Biochemist: Which surface of the target does this nanobody cover? The target is the putative protein TfaS from Gammaproteobacteria, with this sequence: MILDRHITSRGYVCMRPATIAPLTPYDKWDGEKWVTDTEAQHSVAVDAAEAQRQSLIDTAMASISLIQLKLQAGRKLMQAETSRLNTVLDYIDAVTATDTSTAPDVIWPELPEE

The starting nanobody is: QGQLVESGGGLVQPGGSLRLSCADAGDTSRVLFKAWYRQAPGKERELVARILFTGSPIYADFVKGRFTISRDNAKSTLYLQMNSLKPEDTAMYYCARVVLHRESGKLEDYWGQGTRVTVSA

Structure prediction before any mutation:
């Protein structure tokens, strides 16, 4: 029976539960069945991955903020500070090089602990 | 040797402008910052401007908005735009870079031979 209608929490108008419901927010009714718009789905996943890349870079840069202040002031860095700077910059290089076209299945590098 | 080569110096009248360039072709090292220093006759070498690896510029107090440091990473070139030049700006101007060695973690300075700027009536 497909005469019943109700609004789901995801905003789609669904036919009665005994009928086929959309599987994803990107499903569109073609007149006979739900069809996934995989291009739209992938585009959103890539956008999210690229936002994650920027967030990881921003966090890594924040972790060396004192070192940046010392460089701005012309202060000498300790050996431990230059070692940490190399580690963080290597991480940022790896995050920058990470392929986001595989979203949502992106594997991000991890920043080693201080 | 990854030599730094400055150019663009010369003789200019007070109030004039010059643009210094520093070519650093073949630099593949991890550069923490690049800078312009100057040394007037009888004086110690002093910082003019610095640009960090982040792109953030820092200026000596005497610059007072008259100079602008910039870089073109694609061409490995550092610039100093000098406006409103004063006789006090007469000096030899040097380009420098500070490198962070990836394996040793040590810092090393590299310097050019300098370009002369003379500001006189």

Structural biologist: It covers a mostly helical patch. The target's Met61, Leu71, Leu85 and Leu89 offer hydrophobic surface, Gln72, Thr82 and Asn86 add polar groups, and Asp90 and Asp93 bring negative charge. All structures and outcomes here are computed predictions, with no binding measurements behind them. Residues are numbered sequentially along each chain, not by an antibody scheme.

Biochemist: What does His101→Ser + Lys106→Glu do to the starting nanobody?

Structural biologist: That variant is a poorer predicted binder. Both positions are in CDR3, where the backbone of His101 hydrogen bonds to the target's Asn86 and Lys106 has no lasting partner. The mutated nanobody cannot be placed reliably, so its contacts are unknown, and neither mutation can be blamed alone. The start remains the current lead.

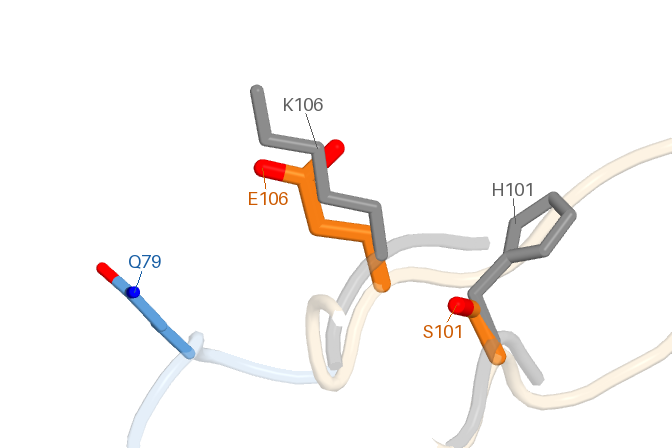
His101→Ser + Lys106→Glu with the target's Gln79, showing old side chains in gray, new ones in orange and target residues in blue. Dashes in these pictures mark polar contacts in a single prediction; the text follows the consensus of the predictions, so the two can differ.

Biochemist: What about Thr54→Leu, in CDR2?

Structural biologist: The modelled interface deteriorates. Thr54 only grazes the target's Met61 and Gln68, and with leucine the binding position becomes uncertain. A larger, nonpolar side chain may fit poorly here, though such light contacts do not settle the cause.

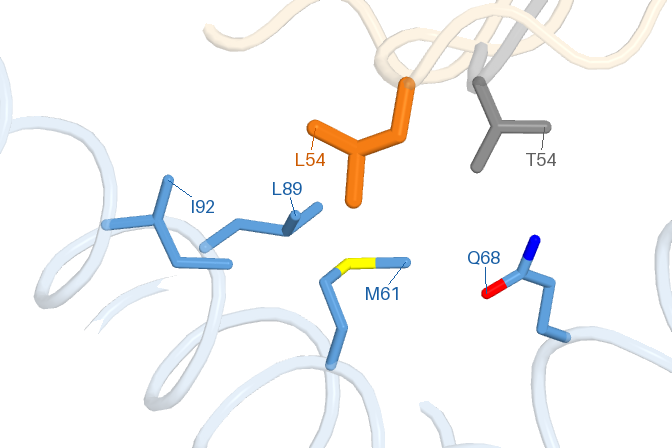
Thr54→Leu with the target's Met61, Gln68, Leu89 and Ile92.

Biochemist: And Pro57→Thr, in the same loop?

Structural biologist: This variant is expected to be a stronger binder, and it becomes the current lead. Neither proline nor threonine keeps a contact with the target in this comparison, so contacts do not explain the gain. Proline restricts the backbone, and replacing it may let CDR2 settle more comfortably.

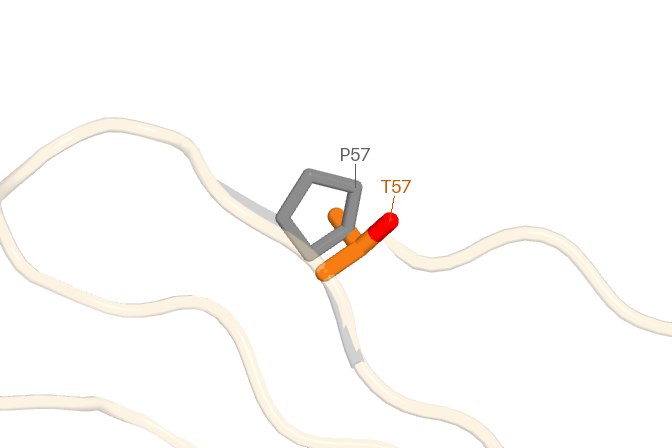
Pro57→Thr, with no target residue near enough to draw.

Biochemist: With Thr57 in place, how does His101→Asp fare?

Structural biologist: It is a far poorer predicted binder. His101 bonds to the target's Asn86 through its backbone, which aspartate could also do in principle, yet no dependable complex emerges. Perhaps histidine helps shape CDR3, or a negative charge here is unfavorable given the target's Asp90 and Asp93.

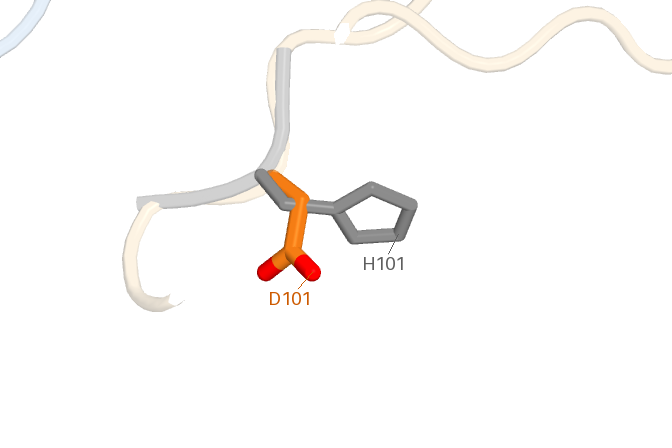
His101→Asp, with no target residue within drawing range.

Biochemist: What happens with Ile58→Asn + His101→Ser?

Structural biologist: The pair is expected to give a weaker binder. In the current lead, Ile58 of CDR2 rests against the target's Gln72 and His101 has its backbone bond to Asn86, whereas the variant's placement is unresolved. Every variant replacing His101 loses ground, which casts suspicion on that mutation, but the effects are not separated here.

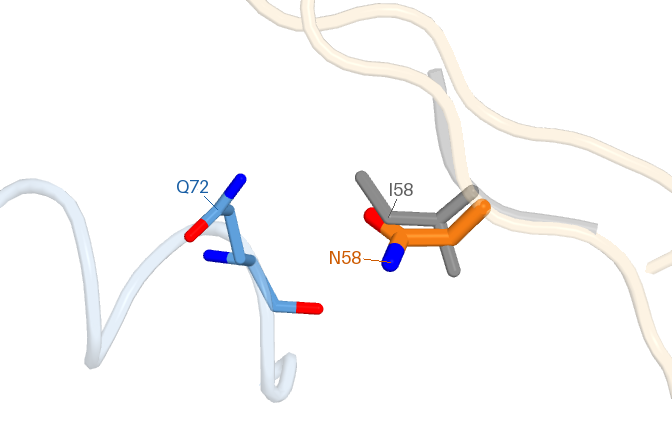
Ile58→Asn with the target's Gln72.

Biochemist: How about Leu32→Val, in CDR1?

Structural biologist: The modelled interface deteriorates sharply. Leu32 nestles against the target's Leu71 and Leu85, and with valine there is no trustworthy binding arrangement. Valine is also hydrophobic but a carbon shorter, which suggests that this position needs enough reach to meet those leucines.

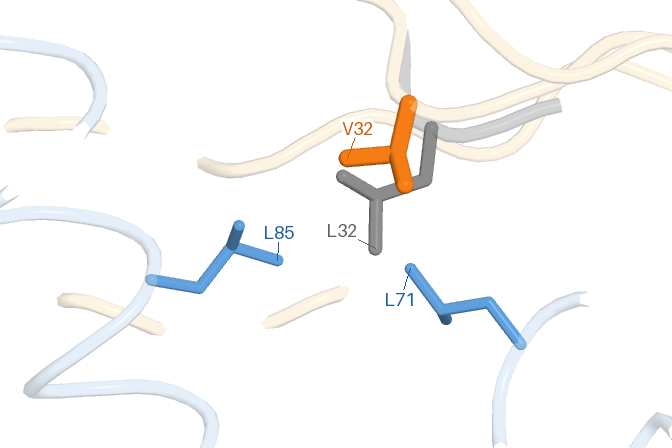
Leu32→Val with the target's Leu71 and Leu85.

Biochemist: Staying in CDR1, what does Arg30→Glu do?

Structural biologist: It makes a much poorer predicted binder. Arg30 forms salt bridges with the target's Asp90 and Asp93, hydrogen bonds to Asn86 and lies against Leu89. The variant has no reliable placement, but glutamate would presumably bring repulsion where arginine attracts the acidic patch.

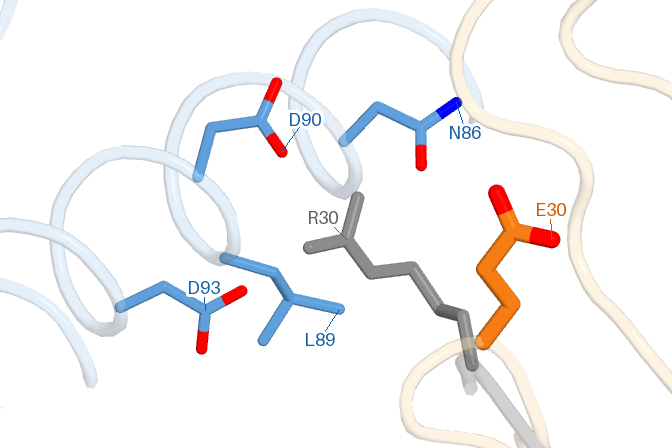
Arg30→Glu, overlaid on the earlier design's pose, with the target's Asn86, Leu89, Asp90 and Asp93.

Biochemist: And Arg30→Asn?

Structural biologist: That too is expected to be a much weaker binder. Arginine's salt bridges are no longer possible, and the complex is again uncertain. Since asparagine is neutral, repulsion cannot account for both results. The likelier shared cause is the loss of a long, positively charged side chain.

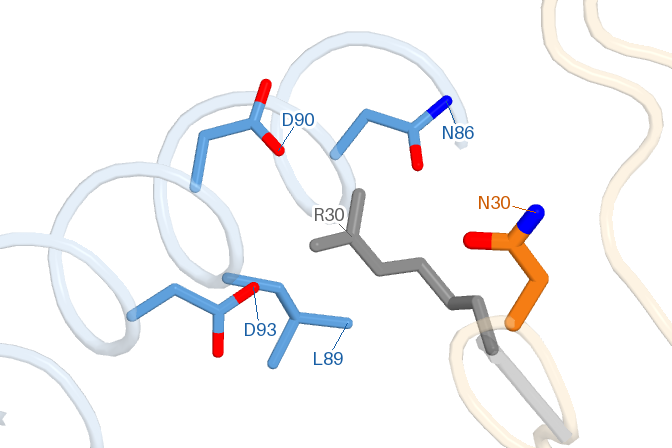
Arg30→Asn, overlaid on the earlier design's pose, with the target's Asn86, Leu89, Asp90 and Asp93.

Biochemist: What comes of Gly105→Arg, in CDR3?

Structural biologist: The modelled interface deteriorates greatly. The backbone of Gly105 hydrogen bonds to the target's Thr82, while the arginine variant finds no convincing position. This side chain may be too long for the site, or its positive charge may be unsuitable.

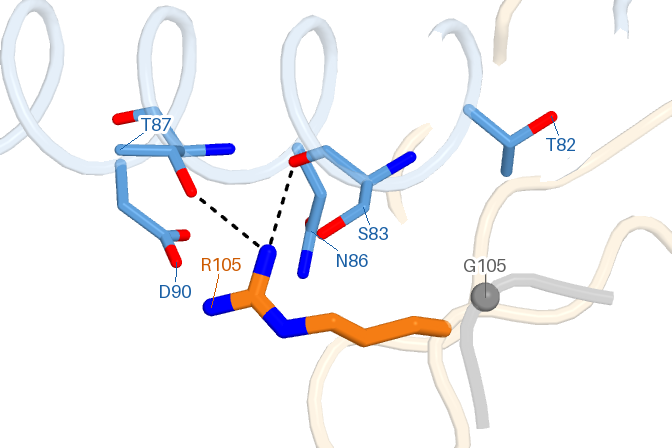
Gly105→Arg with the target's Thr82, Ser83, Asn86, Thr87 and Asp90.

Biochemist: How does Leu100→His compare with the current lead?

Structural biologist: It is a far poorer predicted binder. Leu100, in CDR3, sits against Thr82, Leu85 and Asn86 on a target helix. Histidine's contacts cannot be read with confidence, but its flat, polar ring probably substitutes badly for leucine's hydrophobic packing.

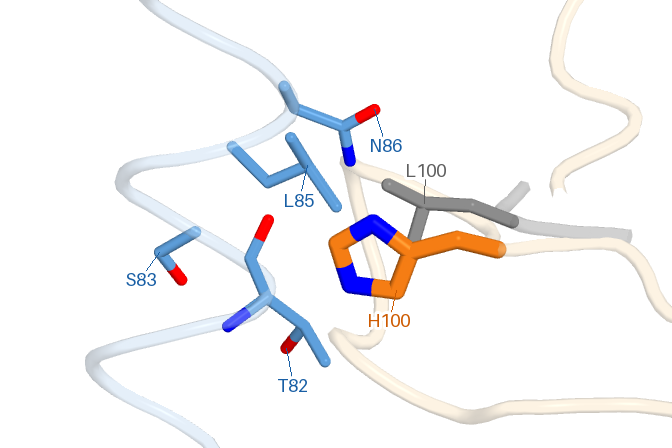
Leu100→His, superimposed on the earlier design's pose, with the target's Thr82, Ser83, Leu85 and Asn86.

Biochemist: And Thr54→Met + Leu100→Asn?

Structural biologist: A much weaker binder is expected. The mutations alter both Thr54's glancing approach to the target's Met61 and Gln68 and Leu100's seat on the helix, leaving no well-defined complex. A polar residue at position 100 is again a plausible cause, although methionine may contribute.

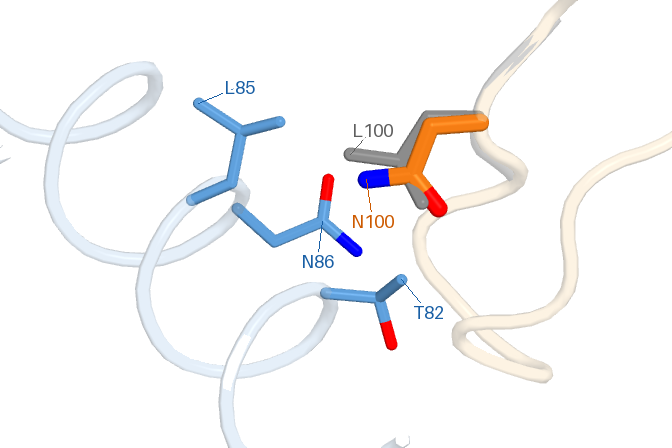
Leu100→Asn, superimposed on the earlier design's pose, with the target's Thr82, Leu85 and Asn86.

Biochemist: What does Gly105→Asp do?

Structural biologist: The modelled interface improves greatly, and this variant, which retains Thr57, becomes the current lead. Asp105 keeps glycine's backbone bond to the target's Thr82, while adding packing against Thr82 and Ser83 and hydrogen bonds to Ser83 and Asn86. So there is room for a side chain. A short hydrogen bond acceptor appears to suit these hydroxyl and amide groups much better than a long, positive arginine.

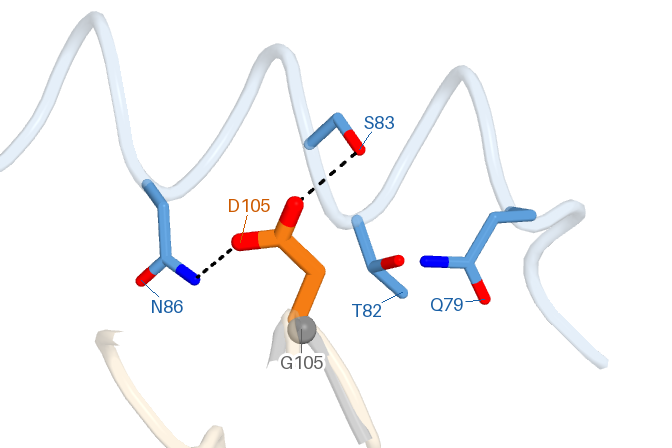
Gly105→Asp with the target's Gln79, Thr82, Ser83 and Asn86.

Biochemist: From there, what about Arg50→Leu, in CDR2?

Structural biologist: The variant is a poorer predicted binder. Arg50 hydrogen bonds to the target's backbone at Leu71 and Gln72, whereas leucine makes no persistent contact. Its side chain is shorter and cannot donate a hydrogen bond, which probably explains the loss.

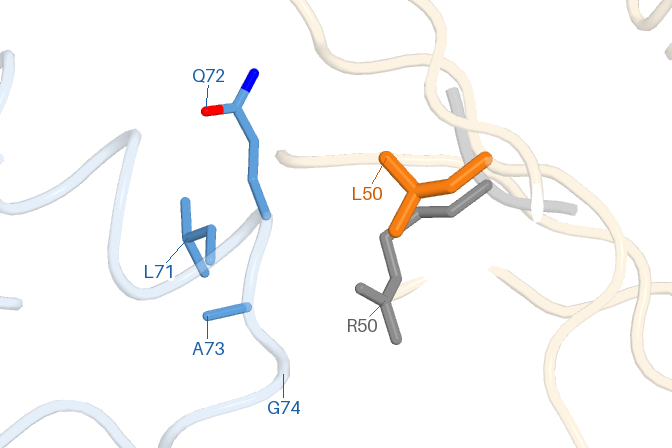
Arg50→Leu with the target's Leu71, Gln72, Ala73 and Gly74.

Biochemist: And Val99→Ser, in CDR3?

Structural biologist: Predicted binding is about the same, so the current lead keeps valine. Neither residue engages the target consistently, which may be why a polar replacement is tolerated here, right beside the sensitive Leu100.

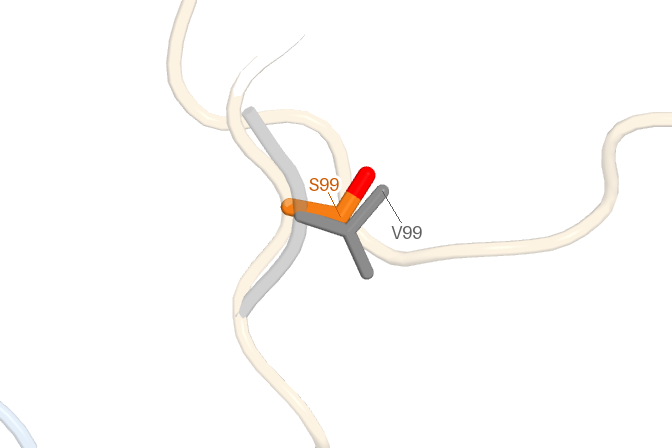
Val99→Ser, with no target residue close enough to show.

Biochemist: How does Ser56→Asn turn out?

Structural biologist: The modelled interface is essentially unchanged, and serine stays. Either residue at this CDR2 position merely brushes the target's Gln72, so the amide seems to add nothing useful.

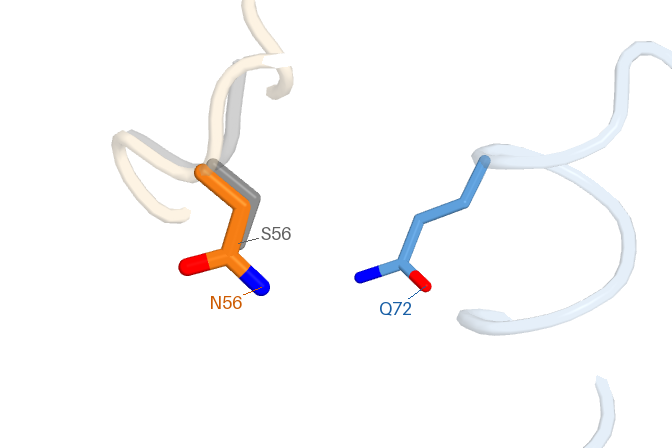
Ser56→Asn with the target's Gln72.

Biochemist: What about Leu52→Ile + Ile58→Asn?

Structural biologist: This is a better predicted binder and becomes the current lead. In CDR2, Ile52 retains leucine's packing against the target's Leu71 and Gln72 and also reaches Gln68. Asn58 still lies against Gln72, as isoleucine does, but adds a hydrogen bond to its backbone. Neighboring nanobody residues gain packing too: Phe53 with the target's Leu71, Thr54 with Gln68, and Ser56 with Gln72. The loop seems to fit more closely as a whole. Asn58 also occurs in a losing pair, with Ser101, and neither mutation appears alone, so the credit belongs to the combination.

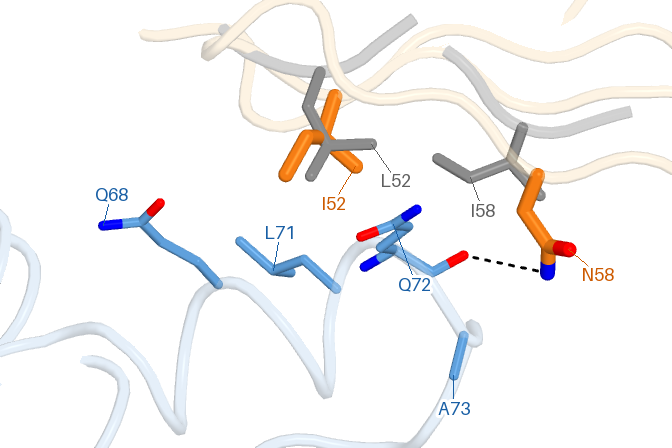
Leu52→Ile + Ile58→Asn with the target's Gln68, Leu71, Gln72 and Ala73.

Biochemist: Which design ranks highest overall?

Structural biologist: The one carrying Leu52→Ile + Pro57→Thr + Ile58→Asn + Gly105→Asp. It is expected to be a much stronger binder than the start, and its interface is predicted with confidence. Its sequence is: QGQLVESGGGLVQPGGSLRLSCADAGDTSRVLFKAWYRQAPGKERELVARIIFTGSTNYADFVKGRFTISRDNAKSTLYLQMNSLKPEDTAMYYCARVVLHRESDKLEDYWGQGTRVTVSA

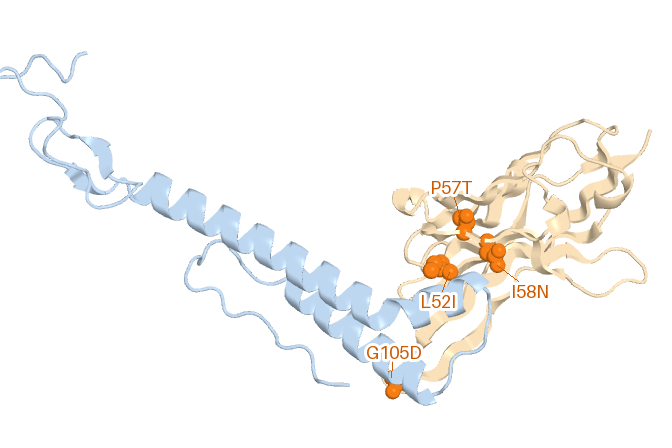
The whole final complex, with the target in pale blue, the nanobody in pale orange and side chains that differ from the start as orange spheres.

Biochemist: So what does this target want from a binder?

Structural biologist: The predictions favor a long, positive side chain at nanobody position 30, where arginine joins Arg102 in pairing with the target's Asp90 and Asp93. They favor leucines at 32 and 100 against the hydrophobic surface around the target's Leu85, and a short acceptor, aspartate, at 105 for the target's Ser83 and Asn86. In CDR2, they prefer Arg50 bonding to the target's backbone, threonine over proline at 57, and Ile52 together with Asn58 around the target's Gln72, with Phe53 covering Met61, Leu71 and Leu89.

They argue against removing the nanobody's positive charge at 30, shortening Leu32, making position 100 polar or placing arginine at 105. Leucine at 50 or 54 is also disfavored, and His101 is best retained, even though its modelled bond to the target uses only its backbone.